Interviewer: The target is a DUF3297 family protein from Oxalobacteraceae, possibly just one domain of it. Its sequence is MNDTTHRPLFPDRLSIDPRSPYYNAAIFEHDVGIKLNDKERSDVEEYCISEGWVRVPAGKALDRKGNPLLMKVKGKVEPYYR

The starting binder is a nanobody: QVKLEESGGGLVQAGGSLRLSCAASGRTFSTYFMGWFRQTPGKERELVAAIDGDGDDIHYADSVKGRFTISRDNAKSTVYLQMNSLKPEDTAVYYCAAFDSERYEDYWGPGTQVTVSS

This is the structural model for those sequences.
């Protein structure tokens, strides 16, 4: 249980993109960390715990719109508050 | 630290097909995101297709959806681009790329020319 007295519980899926249906502003008022397979990752833009993946930039690659190309890395996902 | 080499390019009539191959040598192939990009003179390299390490996450440029298929064979350390229904606007140098998601390293092949004639 991710319960602190003033911090929201982490949802199954979360995105840093404000236009995403998985964005949650209340969570991002706090310092959020993500572990994948027990290893900290600082490049995570979206996660899903139940499906077991994070989305991260694929190196320096850009999509056709000039945004970072995001690809999934599979594993055990653990969000936490620092 | 990974070396990439494309093959399968050439001249083809519009409506035809080509299959590009990209052989990778070096470290663990299955951990890399792989991609195909293309470039025409005077323009920036643009994404054509990308595939994750196990083949479950696949992206295509809108202009190639339904015509091109990216795939990979991790046992052979090879990524493919099947190009069907080719159009003159597909004419470009096609580059294979590998992206190390943990080290933020990009590796590129020397490219292979694809020319689609009317």
């Amino acid at each position: 249980m991710n319960d602190t007295t003033h911090r929201p519980l982490f949802p199954d899926r979360l995105s840093i993109d404000p236009r995403s249906p998985y964005y949650n502003a209340a969570i991002f008022e706090h310092d959020v960390g993500i572990k994948l397979n027990d290893k900290e990752r600082s490049d995570v833009e979206e996660y899903c715990i139940s499906e077991g993946w994070v989305r991260v930039p694929a190196g320096k690659a850009l999509d056709r719109k000039g945004n970072p190309l995001l690809m999934k890395v599979k594993g055990k996902v653990e969000p936490y508050y620092r | 630290q990974v070396k990439l080499e494309e093959s399968g390019g050439g001249l083809v009539q519009a409506g035809g097909s080509l299959r590009l191959s990209c052989a990778a040598s070096g470290r663990t192939f299955s951990t890399y995101f792989m991609g195909w990009f293309r470039q025409t003179p005077g323009k920036e390299r643009e994404l054509v297709a990308a595939i994750d390490g196990d083949g479950d996450d696949i992206h295509y440029a809108d202009s190639v959806k339904g015509r091109f298929t990216i795939s990979r064979d991790n046992a052979k350390s090879t990524v493919y681009l099947q190009m069907n229904s080719l159009k003159p606007e597909d004419t470009a140098v096609y580059y294979c790329a590998a992206f190390d998601s943990e080290r933020y390293e990009d590796y590129w092949g020397p490219g292979t020319q694809v020319t689609v004639s009317s």

With both chains numbered sequentially, what is the site like?

Designer: The target's strands supply hydrophobic Val56, Met71 and Val73, alongside Lys72 and Lys74. Its loops add Ala58, Gly59 and charged residues including Arg41, Asp43 and Lys60. All structures and effects here are computed, from comparisons of predicted interfaces, and none is measured.

Interviewer: Substitutions name binder residues, and each candidate is compared with the parent, the best design so far. What does Y104M in CDR3 do?

Designer: Predicted binding is essentially unchanged, so the parent stays. Tyr104 rests against the target's Asp43, while methionine only grazes Asp43 and Gly59, suggesting the ring contributes little.

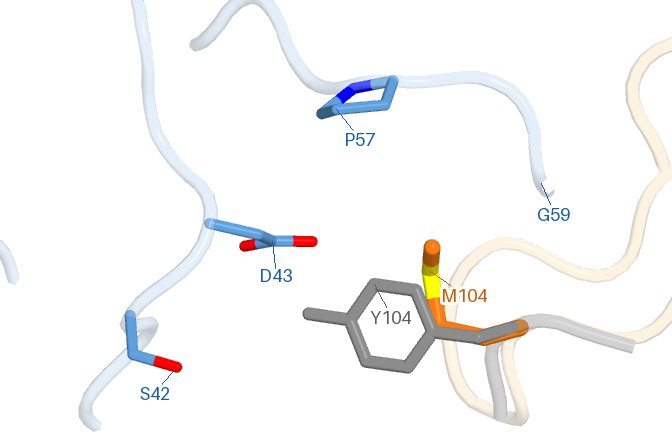
Y104M near the target's Asp43 and Gly59, with the old side chain gray, the new one orange and target residues blue. These views use one predicted model apiece and draw its polar contacts as dashes; some don't hold up in repeat predictions, and the text doesn't count them.

Interviewer: And F33Y in CDR1 with S101G in CDR3?

Designer: The modelled interaction gets weaker, with no reliable pose. In the parent, Phe33 lies against the target's Val56, Ala58, Met71, Lys72 and Val73, and Ser101's backbone hydrogen-bonds to the target's Arg41. A hydroxyl may suit that greasy patch poorly, or glycine may loosen the loop.

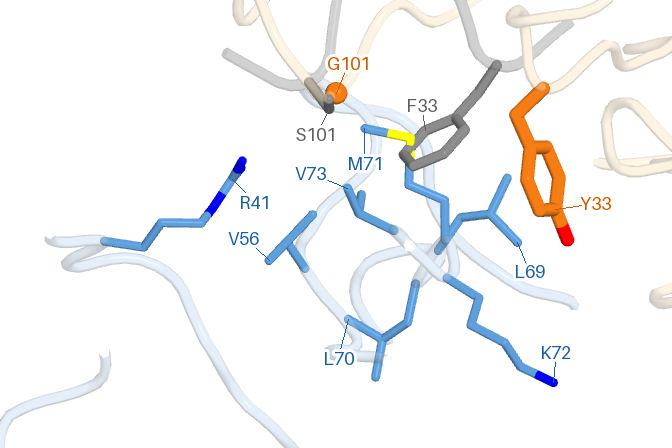
F33Y and S101G with the target's Arg41, Val56, Met71 and Val73.

Interviewer: What about D106F in CDR3?

Designer: It is predicted to impair binding. Asp106 contacts the target's Gly59 and Lys60 and hydrogen-bonds to the Lys60 backbone. A phenyl ring cannot make that bond and may be too bulky, though the candidate has no dependable pose to inspect.

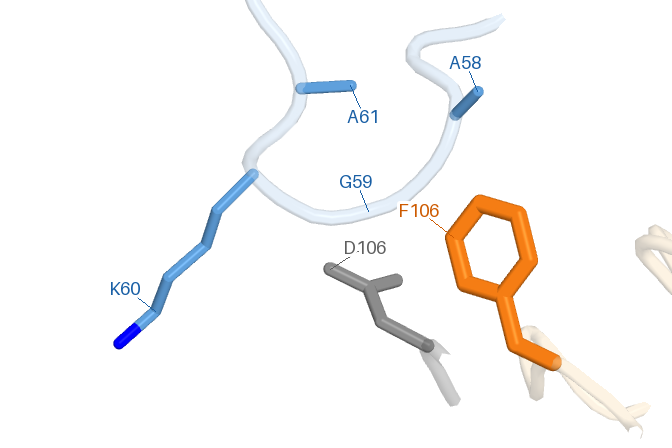
D106F beside the target's Gly59 and Lys60.

Interviewer: Then D52N, in CDR2?

Designer: The modelled interaction gets stronger, and this becomes the parent. Asp52 only brushes the target's Met71 and Lys72, whereas Asn52 hydrogen-bonds to the Lys72 backbone. An amide can donate a hydrogen bond, unlike a carboxylate. That apparently outweighs losing the binder's Asp54 salt bridge to Lys74 and its His59 contact with Met71.

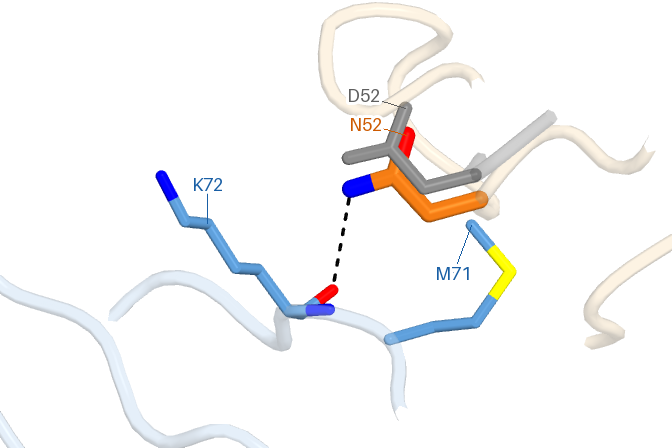
D52N beside the target's Met71 and Lys72.

Interviewer: How do N52Q and S101W fare together?

Designer: They are predicted to impair binding. Gln52 keeps the bond to the target's Lys72, and Trp101 bonds to Arg41 through its backbone while reaching Met71 and Val73. Despite other new contacts, the binder's Phe33 loses Val56 and Val73, and its Ala50 loses Met71. Tryptophan may be crowding the patch.

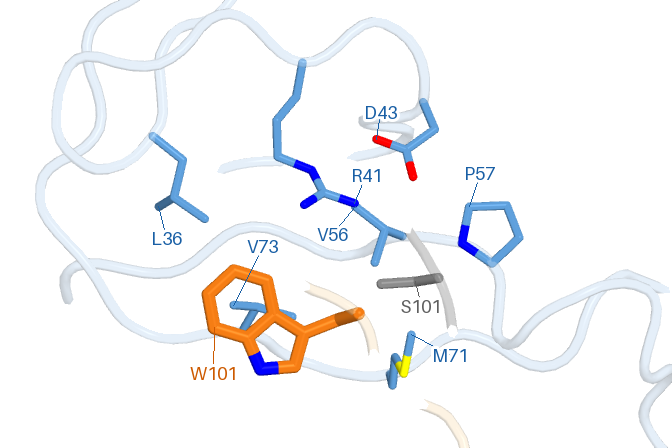
S101W among the target's Arg41, Val56, Met71 and Val73.

Interviewer: What happens with T31L and F33S, both in CDR1?

Designer: The modelled interaction gets much weaker. Position 31 has no lasting target contact either way, and Ser33 keeps none of phenylalanine's. Losing the ring is the likelier cause, since serine is too small and polar to cover that patch.

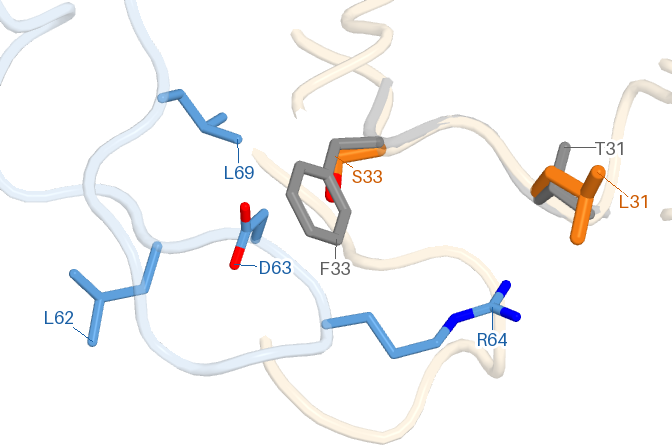
F33S and T31L, with the old binder overlaid on the new pose, and the target's Leu62, Asp63, Arg64 and Leu69.

Interviewer: Suppose F33P comes with I51L, N52D and H59Y in CDR2?

Designer: Predicted binding suffers badly. Pro33 touches only the target's Met71, and Asp52 gives up the Lys72 bond. Positions 51 and 59 keep similar contacts. The binder's Asp54 regains Lys74, but its Ala50 loses Met71 and its Ala61 loses Arg64. The changes at 33 and 52 are plausible causes, though neither is isolated.

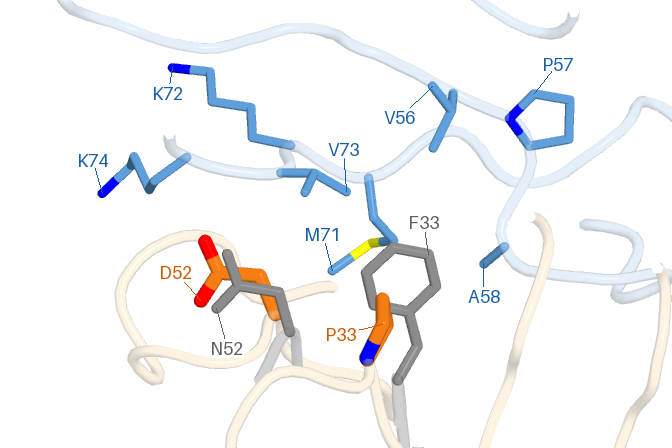
F33P and N52D with the target's Val56, Ala58, Met71 and Lys72.

Interviewer: And N52V, D54E and D57T in CDR2, plus E102R in CDR3?

Designer: The modelled interaction gets far weaker, and the pose is uncertain. The parent's Asn52 and Asp57 both hydrogen-bond to the target's Lys72 backbone, Asp54 skims Lys74, and Glu102 forms a salt bridge with Arg41. Valine's side chain cannot hydrogen-bond, and Arg102 would face a like charge, so several losses may add up.

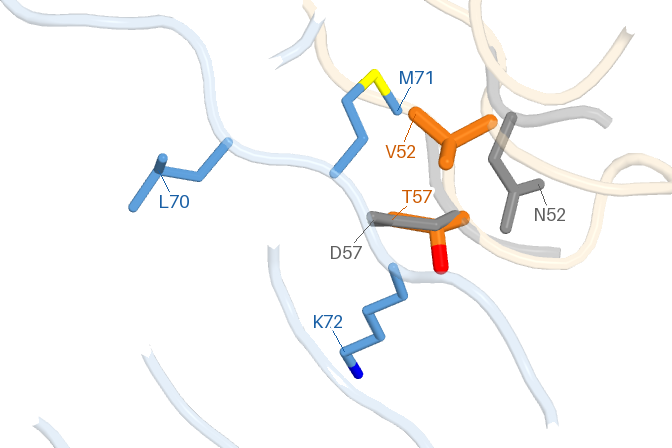
N52V and D57T, overlaid on the parent's pose, near the target's Met71 and Lys72.

Interviewer: What about F33S with D57Y?

Designer: That pair is predicted to impair binding severely, leaving no trustworthy pose. It removes both the ring over the target's hydrophobic patch and the aspartate bonded to Lys72. Either could be responsible.

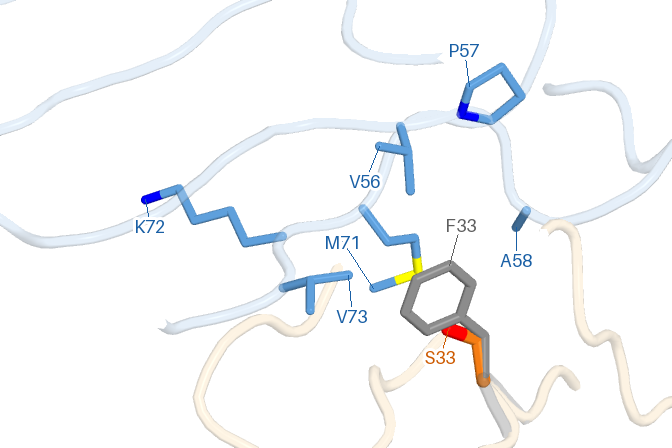
F33S, overlaid on the parent's pose, with the target's Val56, Ala58, Met71 and Val73.

Interviewer: And D57Q alone?

Designer: The modelled interaction gets much weaker, so position 57 matters by itself. Glutamine is polar too, but longer and uncharged. Without a reliable pose, I can only infer that aspartate's reach suits the target's Lys72 backbone, or that its charge suits the nearby lysines.

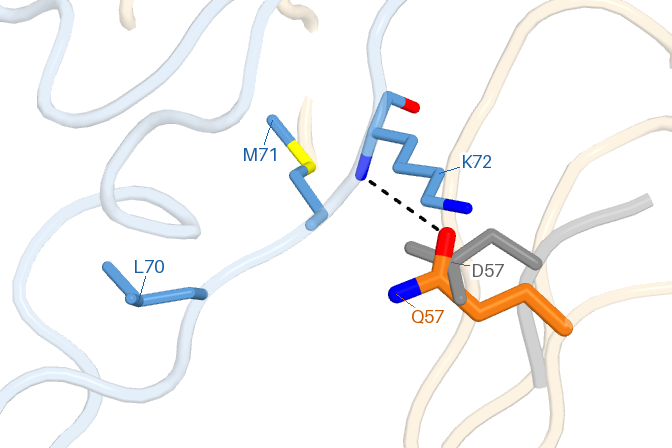
D57Q beside the target's Leu70, Met71 and Lys72.

Interviewer: How about D54S, S101V, E102M and D106L?

Designer: Together they are predicted to impair binding greatly, and no convincing pose emerges. In the parent, Ser101 and Glu102 engage the target's Arg41, Asp106 bonds to Lys60, and Asp54 sits near Lys74. Stripping acidic groups from a binder facing basic residues is a plausible cause.

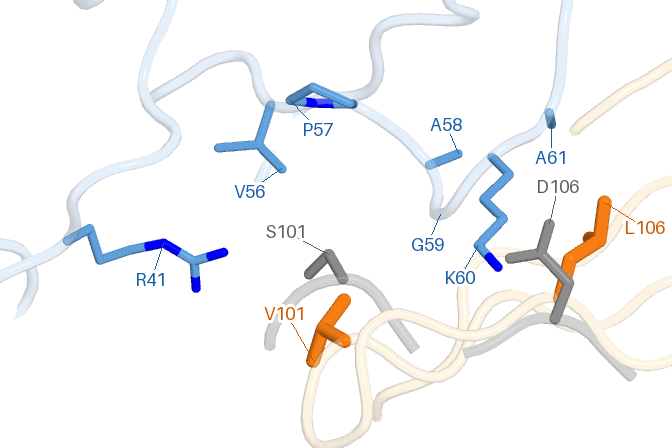
S101V and D106L, overlaid on the parent's pose, with the target's Arg41, Gly59 and Lys60.

Interviewer: What does F33Y do alongside D106T?

Designer: The modelled interaction weakens sharply. Tyr33 keeps only the target's Met71, and Thr106 just grazes Gly59, without the Lys60 bond. The binder's Asn52 also loses Lys72 and its Ala61 loses Arg64, though Asp54 regains Lys74. Both candidates containing Tyr33 fare poorly, which casts suspicion on its hydroxyl.

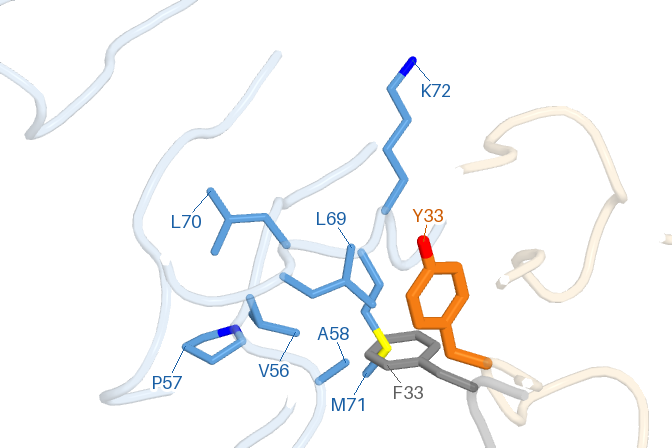
F33Y with the target's Val56, Ala58 and Met71.

Interviewer: And D54W, D57Y, E102D and Y104M?

Designer: Predicted binding is heavily impaired, with no dependable pose. Positions 54 and 104 have little contact to lose. However, Tyr57 replaces the aspartate bonded to the target's Lys72, and the shorter Asp102 may fall short of Arg41. Their effects cannot be separated.

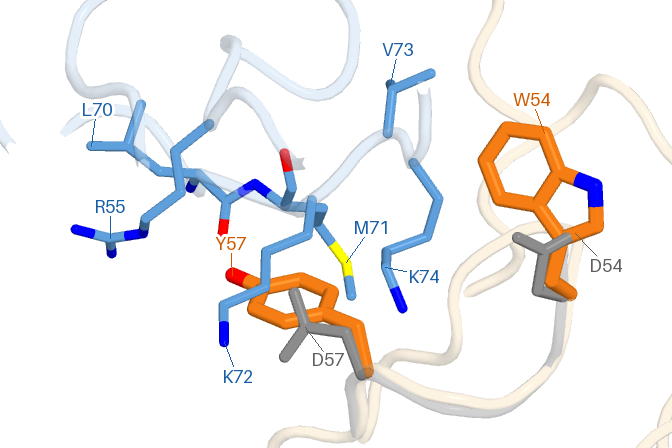
D57Y and D54W, overlaid on the parent's pose, near the target's Lys72 and Lys74.

Interviewer: What about I51R and D56I in CDR2?

Designer: The modelled interaction gets weaker, and the binder sits differently. Ile51 brushes the target's Met71 and Asp56 forms a salt bridge with Lys74, but neither replacement holds a contact. Making this loop less negative probably suits the neighbouring lysines poorly.

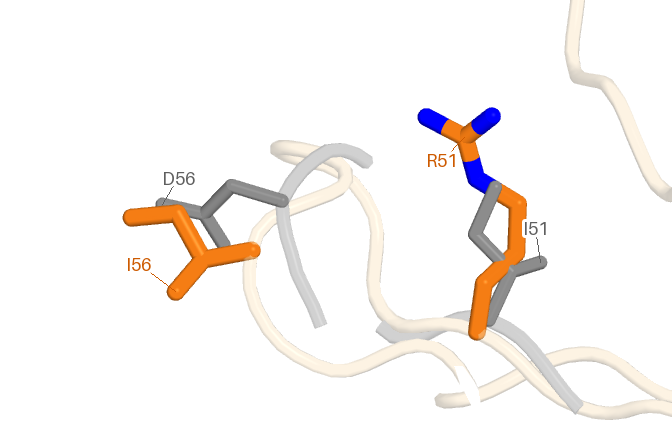
D56I and I51R, with the old binder overlaid on the new pose and no target residue close enough to draw.

Interviewer: And F99Y with Y104K, both in CDR3?

Designer: They are predicted to improve binding, giving a new parent. Tyr99 keeps phenylalanine's contacts with the target's Ala58 and Gly59 but loses Ala61. Where Tyr104 has no lasting contact in the Asn52 parent, Lys104 hydrogen-bonds to Ser42 and lies against Asp43, whose charge complements it. That may explain the gain, although the binder's Leu47, Ala61 and Asp106 lose contacts.

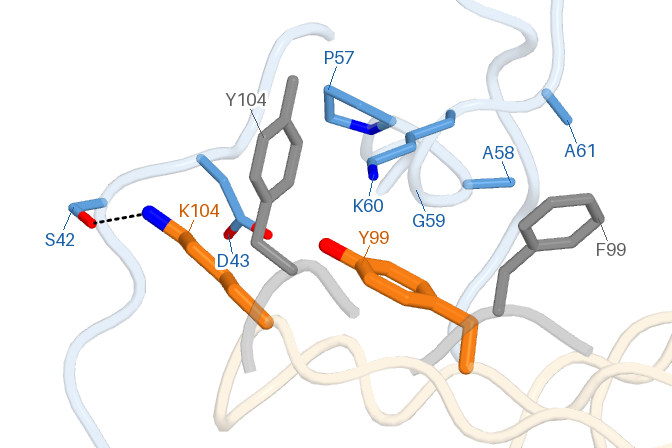
F99Y and Y104K with the target's Ser42, Asp43, Ala58 and Gly59.

Interviewer: What about A50I in CDR2, with S101V, K104L and D106T?

Designer: The modelled interaction gets stronger, and all four carry forward. Ile50 keeps alanine's contact with the target's Met71 while offering more hydrophobic surface. Val101 loses one of serine's bonds to Arg41, keeps the backbone one and adds contact with Val73. Thr106 rests against Lys60, which Asp106 by now only grazes. Leu104 gives up the Ser42 bond and merely skims Arg41 and Asp43.

Elsewhere, the binder's Phe37 meets Lys60, and Asp54 and Glu102 gain salt bridges to Lys74 and Arg41. Better hydrophobic packing may contribute, but no substitution earns sole credit. Val101 and Thr106 also appear in weaker candidates, so context seems to matter.

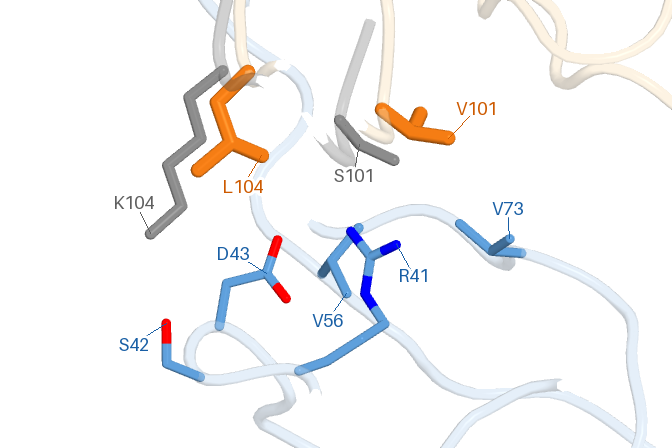
S101V and K104L with the target's Arg41, Asp43 and Val73.

Interviewer: And F33Q?

Designer: It is predicted to impair binding. Gln33 touches only the target's Met71, losing Val56, Ala58, Lys72 and Val73. This lone change supports the idea that the patch wants a broad, nonpolar ring.

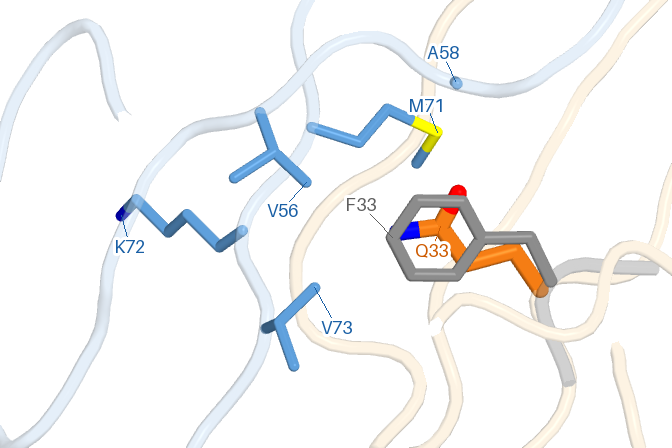
F33Q with the target's Val56, Ala58, Met71, Lys72 and Val73.

Interviewer: Which design comes out best overall?

Designer: The one carrying A50I, D52N, F99Y, S101V, Y104L and D106T. Its interface is confidently modelled, and its predicted binding is far stronger than the starting design's: QVKLEESGGGLVQAGGSLRLSCAASGRTFSTYFMGWFRQTPGKERELVAIINGDGDDIHYADSVKGRFTISRDNAKSTVYLQMNSLKPEDTAVYYCAAYDVERLETYWGPGTQVTVSS

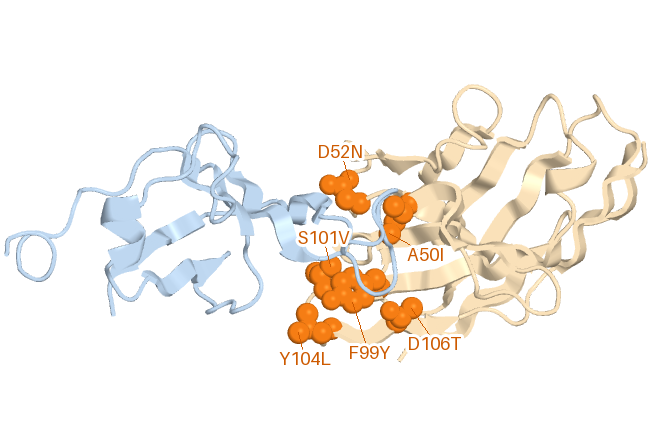
The whole final complex, target pale blue and binder pale orange, with side chains that differ from the start as orange spheres.

Interviewer: So what does this target want from a binder?

Designer: The predictions favor a hydrophobic centre, with the binder's Phe33 over the target's Val56, Ala58, Met71 and Val73, flanked by Ile50 and Val101. Beside it, they favor the binder's Asn52 and Asp57 hydrogen-bonding to the Lys72 backbone. Around the edge, acidic binder residues meet basic target ones: Asp54 and Asp56 pair with Lys74, Glu102 with Lys39 and Arg41, and framework Asp62 with Arg64. The binder's Tyr99 covers Ala58 and Gly59, while Thr106 and framework Phe37 and Trp108 lie against Lys60. Position 104 appears tolerant.

The predictions argue against replacing Phe33 or Asp57, and against phenylalanine at 106. Less directly, they discourage tryptophan at 101 and stripping away the acidic edge.